# An antibody Fv against the helical face of SRP9

Our target was the signal recognition particle 9 kDa protein (SRP9) from Nyssorhynchus: MVFVKSWEDFEIAAENMYMANPCQCRFTMKYTHARGAVVLKLTDNSKCVQYKTEVLSELKRIEKFSGNLIQMMASRE

Our starting binder was an antibody Fv: VH: QVQLVQSGAEVKKPGASVKVSCKAFGYTFRKFGIHWVRQAPGQGLEWVGWISNNVDKTNYAQKFQGRVTMTRDTSISTAYMELSRLRSDDTAVYYCARIRGFRDALAIWGQGTMVTVSS VL: DIQMTQSPSSVSASVGDRVTIACRASESIDSDLNWYQQRPGKAPQLLIYAAKRLQSGVPSRFSGSGSGTDFTLTINSLQPEDFATYYCQQSDDYPFTFGGGTKLEIK

Folding the sequences together gives this model.
Amino acid sequence: MVFVKSWEDFEIAAENMYMANPCQCRFTMKYTHARGAVVLKLTDNSKCVQYKTEVLSELKRIEKFSGNLIQMMASRE
Amino acid sequence: QVQLVQSGAEVKKPGASVKVSCKAFGYTFRKFGIHWVRQAPGQGLEWVGWISNNVDKTNYAQKFQGRVTMTRDTSISTAYMELSRLRSDDTAVYYCARIRGFRDALAIWGQGTMVTVSS
Amino acid sequence: DIQMTQSPSSVSASVGDRVTIACRASESIDSDLNWYQQRPGKAPQLLIYAAKRLQSGVPSRFSGSGSGTDFTLTINSLQPEDFATYYCQQSDDYPFTFGGGTKLEIK
């Protein structure tokens, strides 16, 4: 399990991972009620990158990122 | 290799409509939305709107609401922008553009389509 | 709508100079600020995204800085090919909006 410390590092790593291997990537986003935190995870079964935040002001950029990613993953050839 | 190729120049009279096409090459068209940006002669860049990659969701700048329609045909990897009730101040180069990746920065641009509106 | 104010509107400089272009947003856009270069008669080209990240193929003499409302594009050691018009643009919220442009001319 690898947690990156900044959103910038997560976003760059996730983009690189997805663009290299788009068909193998899986994305999850979880809210952990006990800690009031959001955890994002992207994996392609060989690499895994995660980011955790308790800062609500980050939700807008997280929503934009996950919306774009989910749309790309859900699109059909 | 990744490329957007637009339809040719158009000359229109006031009150007419124009439909500009934007054909995508070198990437999976359905994975990215298309933005439209215009530039009047000697002026800056102005965002016209966007059409989504997966559903026909659109967002238009307020000044174009009711006059612009953005569509796409995924079977031929082509996006369209139609602007109706043309006025002389709609004279501009119209660009289609695609975002870079996860950030909404516009990394891929078409060559532009000159639309001239004159009586 | 988020207004983008860009300054100066033009700047005259020599090859080898260091040039700084400012861009200010009317409200916070975090780091959703992009910079474009446009040569006459050509489509714009992305230089910098996310305020400070260089687009692939962009020379390292270009750099971006800032967050929130105040942003700067810096060109170190100007080259002949750098004489163009530069635009900032926010991609934080629709409608996306551009600065008015900065025309960089050779002295």

The site lay on two helical stretches of the target. One offered the acidic Glu8, Glu11 and Glu15, and the other the basic Lys60, Arg61 and Lys64, followed by the polar Asn68, Gln71 and Ser75. Between them ran a hydrophobic groove lined by Ala14, Tyr18, Met19, Phe65, Leu69 and Met72.

Every structure and binding effect here was inferred by computation, not observed. Binder residues carry H: or L: for the heavy or light chain, and target residues have no prefix. Numbering is sequential along each chain. Each variant was built on the incumbent, the best design so far, and compared with it.

## CDR-H1 and the light-chain rim

We began with H:Phe32Tyr, at a ring that rested against Met72. The ranking hardly moved, and the starting design stayed. The tyrosine kept that contact. Elsewhere, H:Phe102 reached Met19 and L:Asp92 paired with Lys64, while H:Lys31 lost its hydrogen bond to the Met72 backbone. The hydroxyl seemed merely tolerated in this setting.

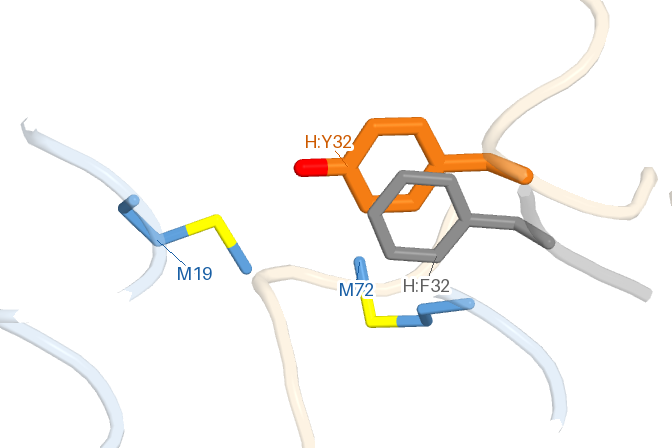
H:Phe32Tyr beside Met19 and Met72, with the old side chain in gray, the new one in orange and target residues in blue. The close-ups each come from a single predicted structure, whose polar contacts are dashed; the description keeps to bonds found in a majority of the models.

H:Phe32Val/H:Asp104His replaced the same ring, along with an aspartate that formed a salt bridge to Lys64 and a hydrogen bond to Asn68. This variant underperformed in silico. It could not be placed reliably on the target, so its contacts were unknown. Losing the ring, the negative charge or both may have been responsible.

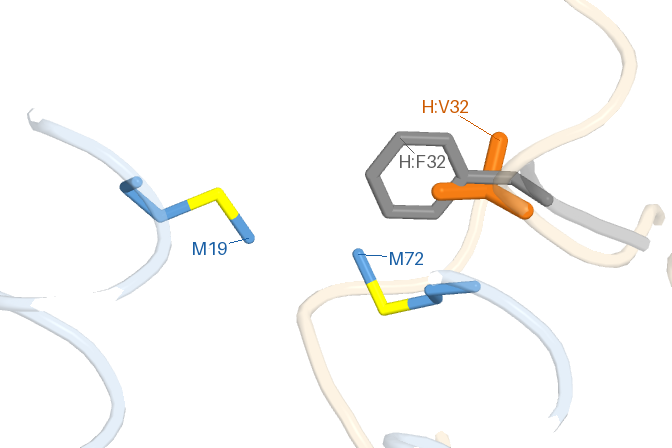
H:Phe32Val near Met19 and Met72, with the variant laid onto the earlier design's pose.

Next came L:Lys52Trp, at a CDR-L2 lysine with no consistent partner on the target. It ranked lower, and no dependable binding geometry emerged. The old contacts did not explain this, although a bulky, neutral ring might suit the acidic neighborhood of Glu8 less well than a flexible cation.

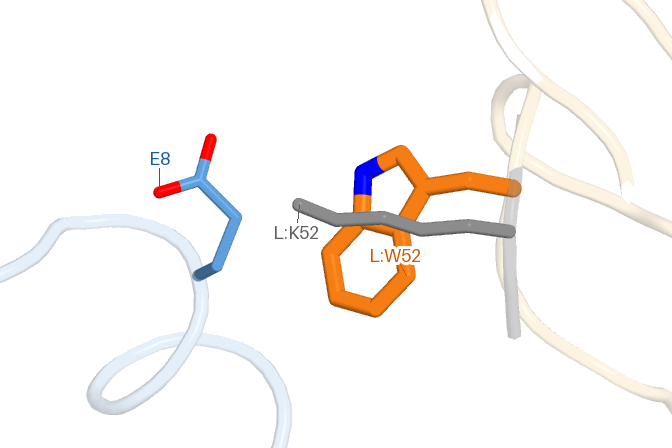
L:Lys52Trp shown with Glu8.

L:Asp93Glu lengthened a CDR-L3 side chain that only grazed Lys64. The edit was computed to be neutral and was not kept. The glutamate preserved the charge and found no lasting contact, which probably left little to distinguish the designs.

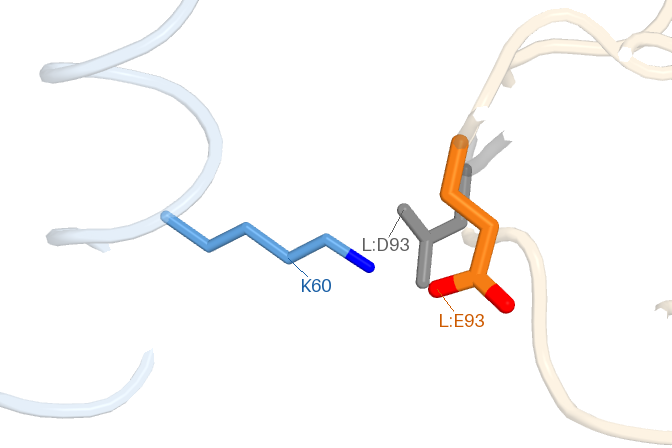
L:Asp93Glu shown with Lys60.

## The loops along the helix bearing Asn68

H:Ile99Arg/L:Ser31Asp placed charges at two positions, in CDR-H3 and CDR-L1, that had made no stable contact. The pair outperformed the starting design in silico and became the incumbent. The arginine brushed Asn68 and Met72, while the aspartate remained unengaged. Longer reach or attraction toward the target's basic patch could have helped, but these faint contacts explained little, and neither edit was tested alone.

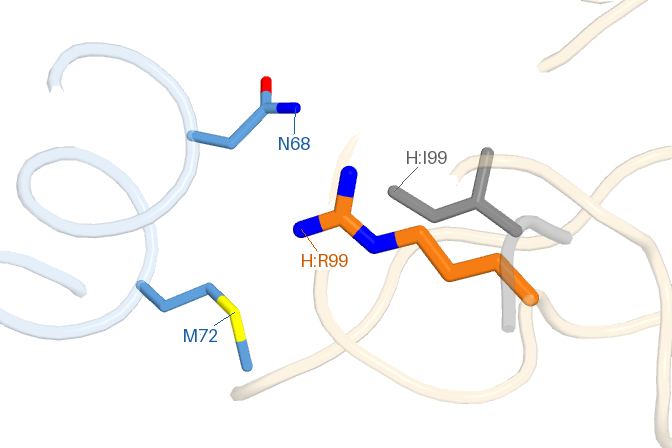
H:Ile99Arg beside Asn68 and Met72.

In H:Asn54Met/H:Arg100Ser, the outgoing asparagine had skimmed Gln71 and Ser75, and the outgoing arginine had formed a salt bridge with Glu15. The variant ranked level with the incumbent, which stayed. The methionine settled against Gln71, and H:Arg99 and H:Asp104 gained hydrogen bonds to Asn68. The serine, however, scarcely reached Met19, and the Glu15 bridge disappeared, as did the links from the H:Phe102 backbone to Glu15 and from L:Arg53 to Glu8. Gains on one helix plausibly offset losses on the other.

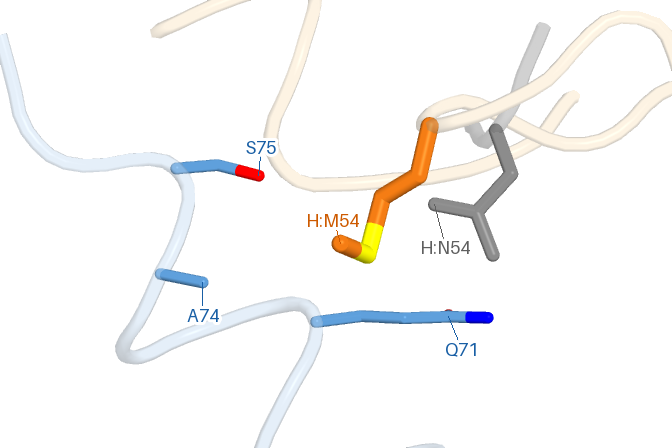
H:Asn54Met near Gln71, Ala74 and Ser75, with the old binder laid onto the new pose.

What about H:Phe102Lys? This CDR-H3 phenylalanine sat among Ala14, Glu15, Tyr18, Phe65, Leu69 and Met72, with its backbone hydrogen-bonded to Glu15 and Asn68. The edit was computed to be strongly unfavorable, and it left no trustworthy model of the complex. Most likely the groove could not accommodate a charge, which is costly to remove from water, in place of a hydrophobic side chain.

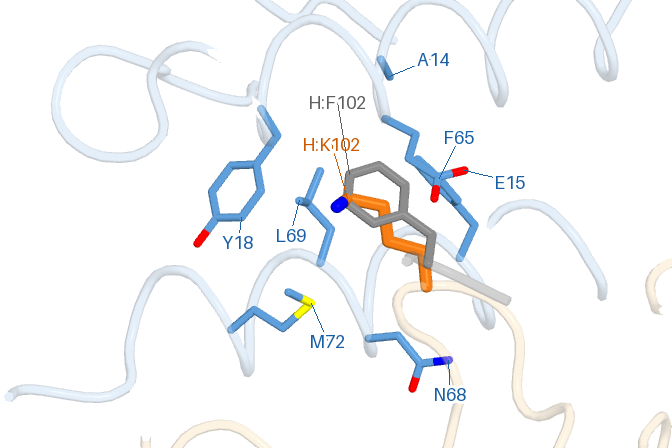
H:Phe102Lys among Ala14, Glu15, Tyr18, Phe65, Asn68, Leu69 and Met72.

H:Lys31Asn/L:Ser91Asp changed a lysine that hydrogen-bonded to the Met72 backbone and a serine whose own backbone bonded to Lys64. The ranking was essentially unchanged, and neither edit was retained. The asparagine bonded to Ser75, and the aspartate added a salt bridge to Lys64, but neighboring L:Asp92 lost its backbone bond to that lysine. This looked like an exchange of comparable polar contacts.

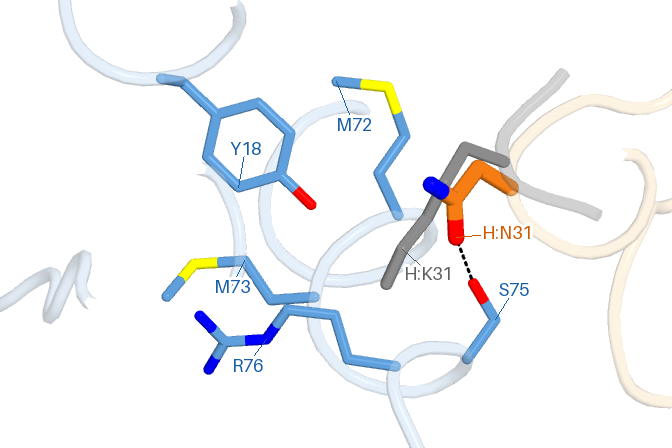
H:Lys31Asn with Tyr18, Met72, Met73, Ser75 and Arg76.

With H:Asn54Leu/L:Asp93Glu we returned to the CDR-H2 asparagine at the fringe of Gln71 and Ser75, and to an aspartate that now had no regular partner. This combination ranked higher and took over as incumbent. The leucine packed against both Gln71 and Ser75, and H:Arg99 gained hydrogen bonds to Gln71 and the Asn68 backbone. The glutamate made no persistent contact and had been neutral alone, so the leucine was the likelier contributor, though it was never isolated. Even polar residues offer carbon surfaces for packing.

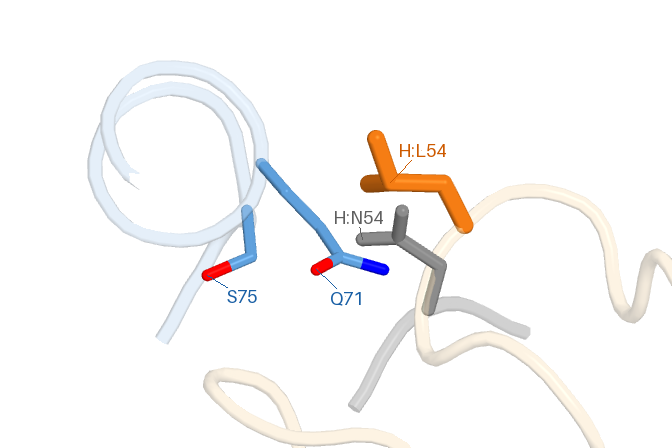
H:Asn54Leu beside Gln71 and Ser75.

H:Arg99His then replaced an arginine that lay against Asn68 and hydrogen-bonded to its side chain, its backbone and Gln71. The histidine variant underperformed in silico. Its ring made only glancing contact with Met72. Although H:Asn53 picked up Ser75, H:Leu54 let go of it, H:Arg103 stopped packing against Glu11, and L:Asp92 lost Lys60. Histidine was probably too short to sustain the arginine's network.

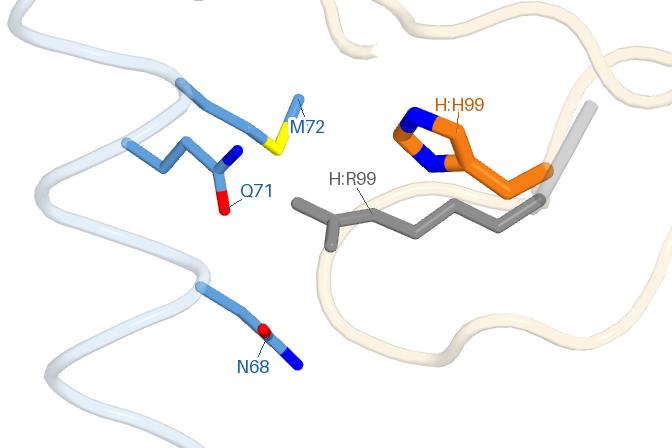
H:Arg99His with Asn68, Gln71 and Met72.

## The surroundings of Met72

H:Phe32Tyr came up again, with the phenylalanine now touching both Met19 and Met72. This time it was computed to be favorable and was carried forward. The tyrosine packed against Met72 alone, H:Asp104 gained a hydrogen bond to Asn68, and H:Arg30 lost contact with Glu77. Those shifts gave no clear explanation, but the edit's value apparently depended on the changes made since its earlier test.

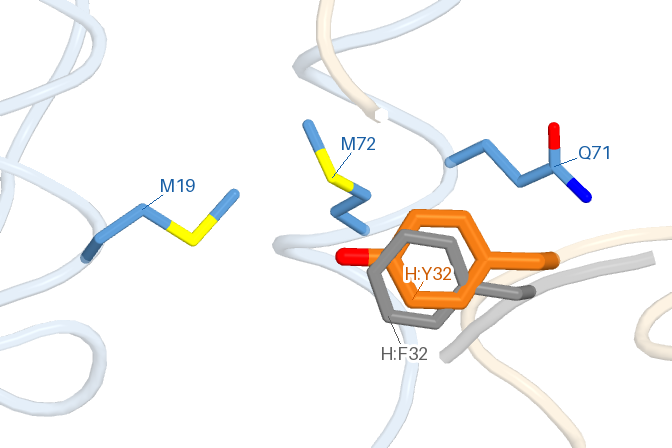
H:Phe32Tyr with Met19, Gln71 and Met72.

H:Gly101Arg/L:Asp30Gln altered a glycine lying just within reach of Glu15, Asn68 and Met72, and an aspartate paired with Arg61. It ranked lower than the incumbent. The arginine covered Met19 and Met72 and bonded through its backbone to Asn68, but H:Tyr32 lost Met72 and H:Arg99 lost the Asn68 backbone. The glutamine traded the salt bridge for a hydrogen bond to the Ser57 backbone. Crowding, the lost charge pair or both could have accounted for the decline.

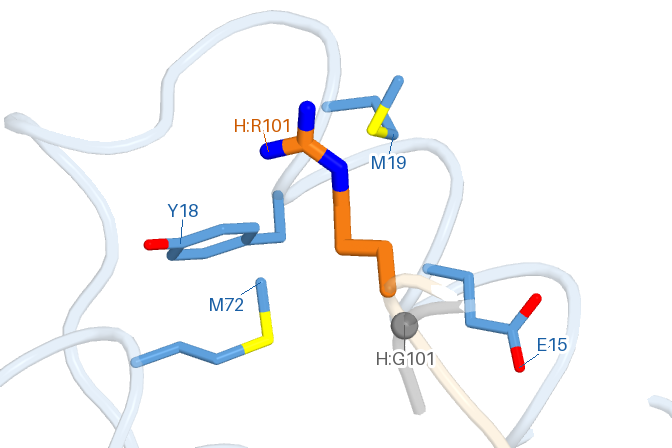
H:Gly101Arg among Glu15, Tyr18, Met19 and Met72.

H:Lys31Ser shortened a side chain that by then hydrogen-bonded to Tyr18, lay across Met72 and Ser75, and formed a salt bridge with Glu77. Serine outperformed lysine in silico, giving us a new incumbent. It hydrogen-bonded to Ser75, and the H:Arg30 backbone switched from Ser75 to Gln71. Meanwhile, H:Arg99 lost a hydrogen bond to Asn68, and L:Arg53 lost its bridge to Glu8. Contacts alone would not have suggested a gain. Perhaps the small residue let the loop settle, since asparagine had also reached Ser75, in a paired edit, without a net benefit.

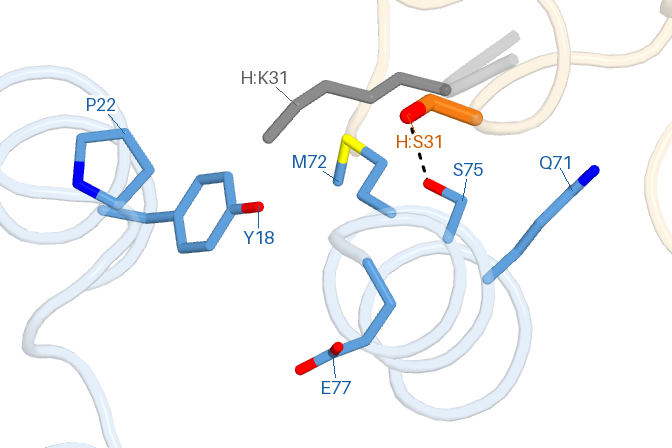
H:Lys31Ser with Tyr18, Pro22, Gln71, Met72, Ser75 and Glu77.

## The groove and its charged flanks

H:Thr28Asn/L:Ser91Asp involved a threonine in marginal contact with Ser75 and the serine whose backbone bonded to Lys64. Together, the edits were computed to be unfavorable. The asparagine stayed marginal, and the aspartate again bridged to Lys64. However, L:Asp92 lost its own bridge to Lys64, L:Asp30 lost Arg61, and H:Arg30 lost Gln71. In both variants containing it, the added acid seemed to compete for an already occupied lysine, although its effect was never separated out.

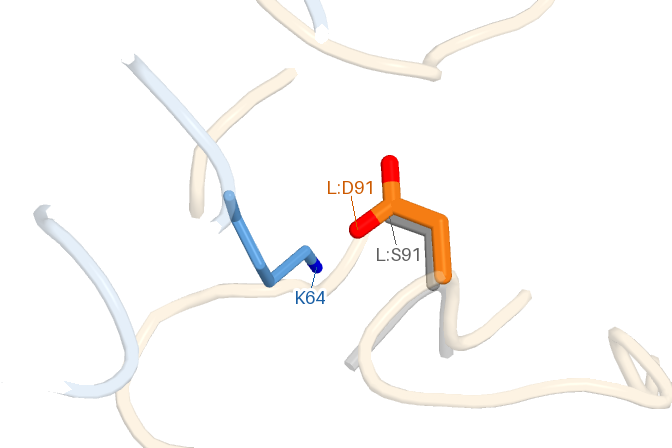
L:Ser91Asp beside Lys64.

H:Phe102Leu revisited the ring in the groove, which now contacted Ala14, Glu15, Tyr18, Met19, Phe65, Leu69 and Met72. Leucine ranked about the same, so phenylalanine remained. The smaller side chain packed against Glu15, Phe65, Asn68, Leu69 and Met72, with backbone hydrogen bonds to Glu15 and Asn68. Set beside the lysine result, this suggested that hydrophobic filling mattered more than aromaticity.

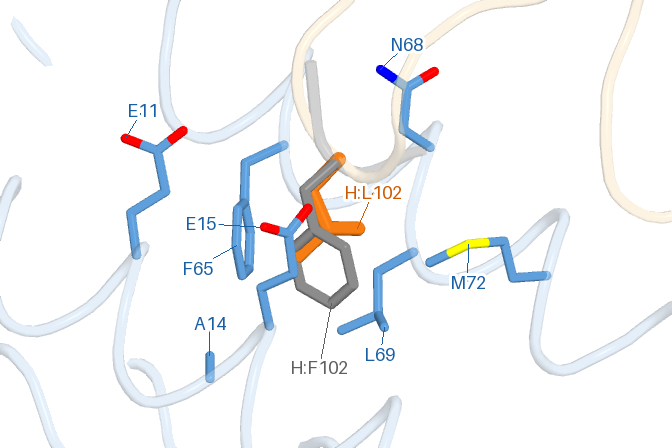
H:Phe102Leu among Glu11, Ala14, Glu15, Phe65, Asn68, Leu69 and Met72.

L:Tyr49Glu/L:Arg53Lys changed a framework tyrosine that lightly met Glu15 and an arginine paired with Glu11. The variant ranked lower. The glutamate found no steady partner, while the lysine bridged to Glu15 instead and H:Arg100 lost its bridge there. Hydrogen bonds from H:Arg99 to Gln71 and from H:Arg30 to Ser75 also vanished. An acid facing an acidic helix, or the rearranged charge pairs, may have unsettled the interface.

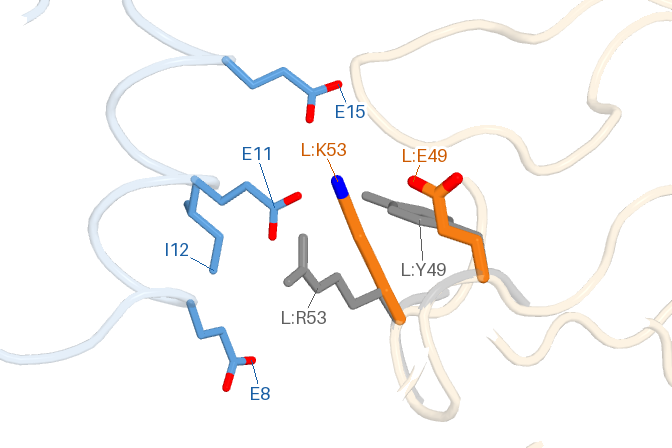
L:Tyr49Glu/L:Arg53Lys with Glu8, Glu11, Ile12 and Glu15.

## The whole interface

The best design carried H:Lys31Ser/H:Phe32Tyr/H:Asn54Leu/H:Ile99Arg/L:Ser31Asp/L:Asp93Glu. It ranked far higher than the start, and its interface was predicted with moderate confidence.

Its sequence was: VH: QVQLVQSGAEVKKPGASVKVSCKAFGYTFRSYGIHWVRQAPGQGLEWVGWISNLVDKTNYAQKFQGRVTMTRDTSISTAYMELSRLRSDDTAVYYCARRRGFRDALAIWGQGTMVTVSS VL: DIQMTQSPSSVSASVGDRVTIACRASESIDDDLNWYQQRPGKAPQLLIYAAKRLQSGVPSRFSGSGSGTDFTLTINSLQPEDFATYYCQQSDEYPFTFGGGTKLEIK

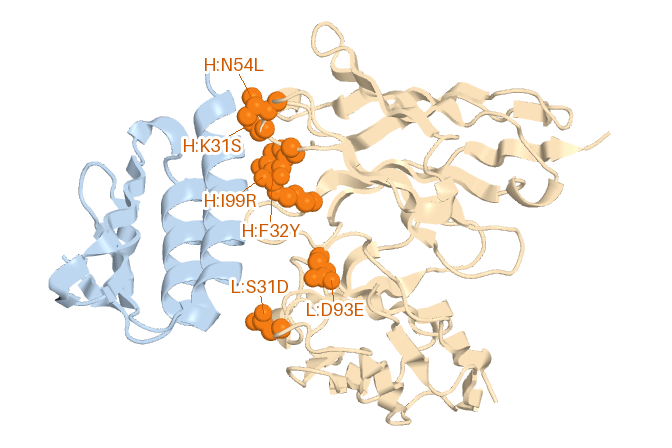
The final complex, with the target in pale blue, the binder in pale orange and side chains that differ from the start as orange spheres.

So what did this target want? At the center, the predictions favored a hydrophobic residue at H:102, either phenylalanine or leucine. Along Asn68, Gln71, Met72 and Ser75, they favored a long hydrogen-bond donor in H:Arg99, an aromatic ring in H:Tyr32, a small polar residue in H:Ser31 and, probably, nonpolar packing from H:Leu54.

On the flanks, the preferred models matched charges. H:Arg100, H:Arg103, L:Lys52 and L:Arg53 faced the acidic helix, while L:Asp30, L:Asp32, L:Asp92 and L:Glu93 faced the patch of Lys60, Arg61 and Lys64.

The predictions argued most strongly against lysine in the groove, and also against histidine at H:99 and tryptophan at L:52. Less certainly, because those edits came in pairs, they discouraged shrinking H:32, enlarging H:101, removing the acids at H:104 or L:30, and adding acids at L:49 or L:91. New contacts often brought no predicted benefit when a neighbor lost its hold on the same target residue.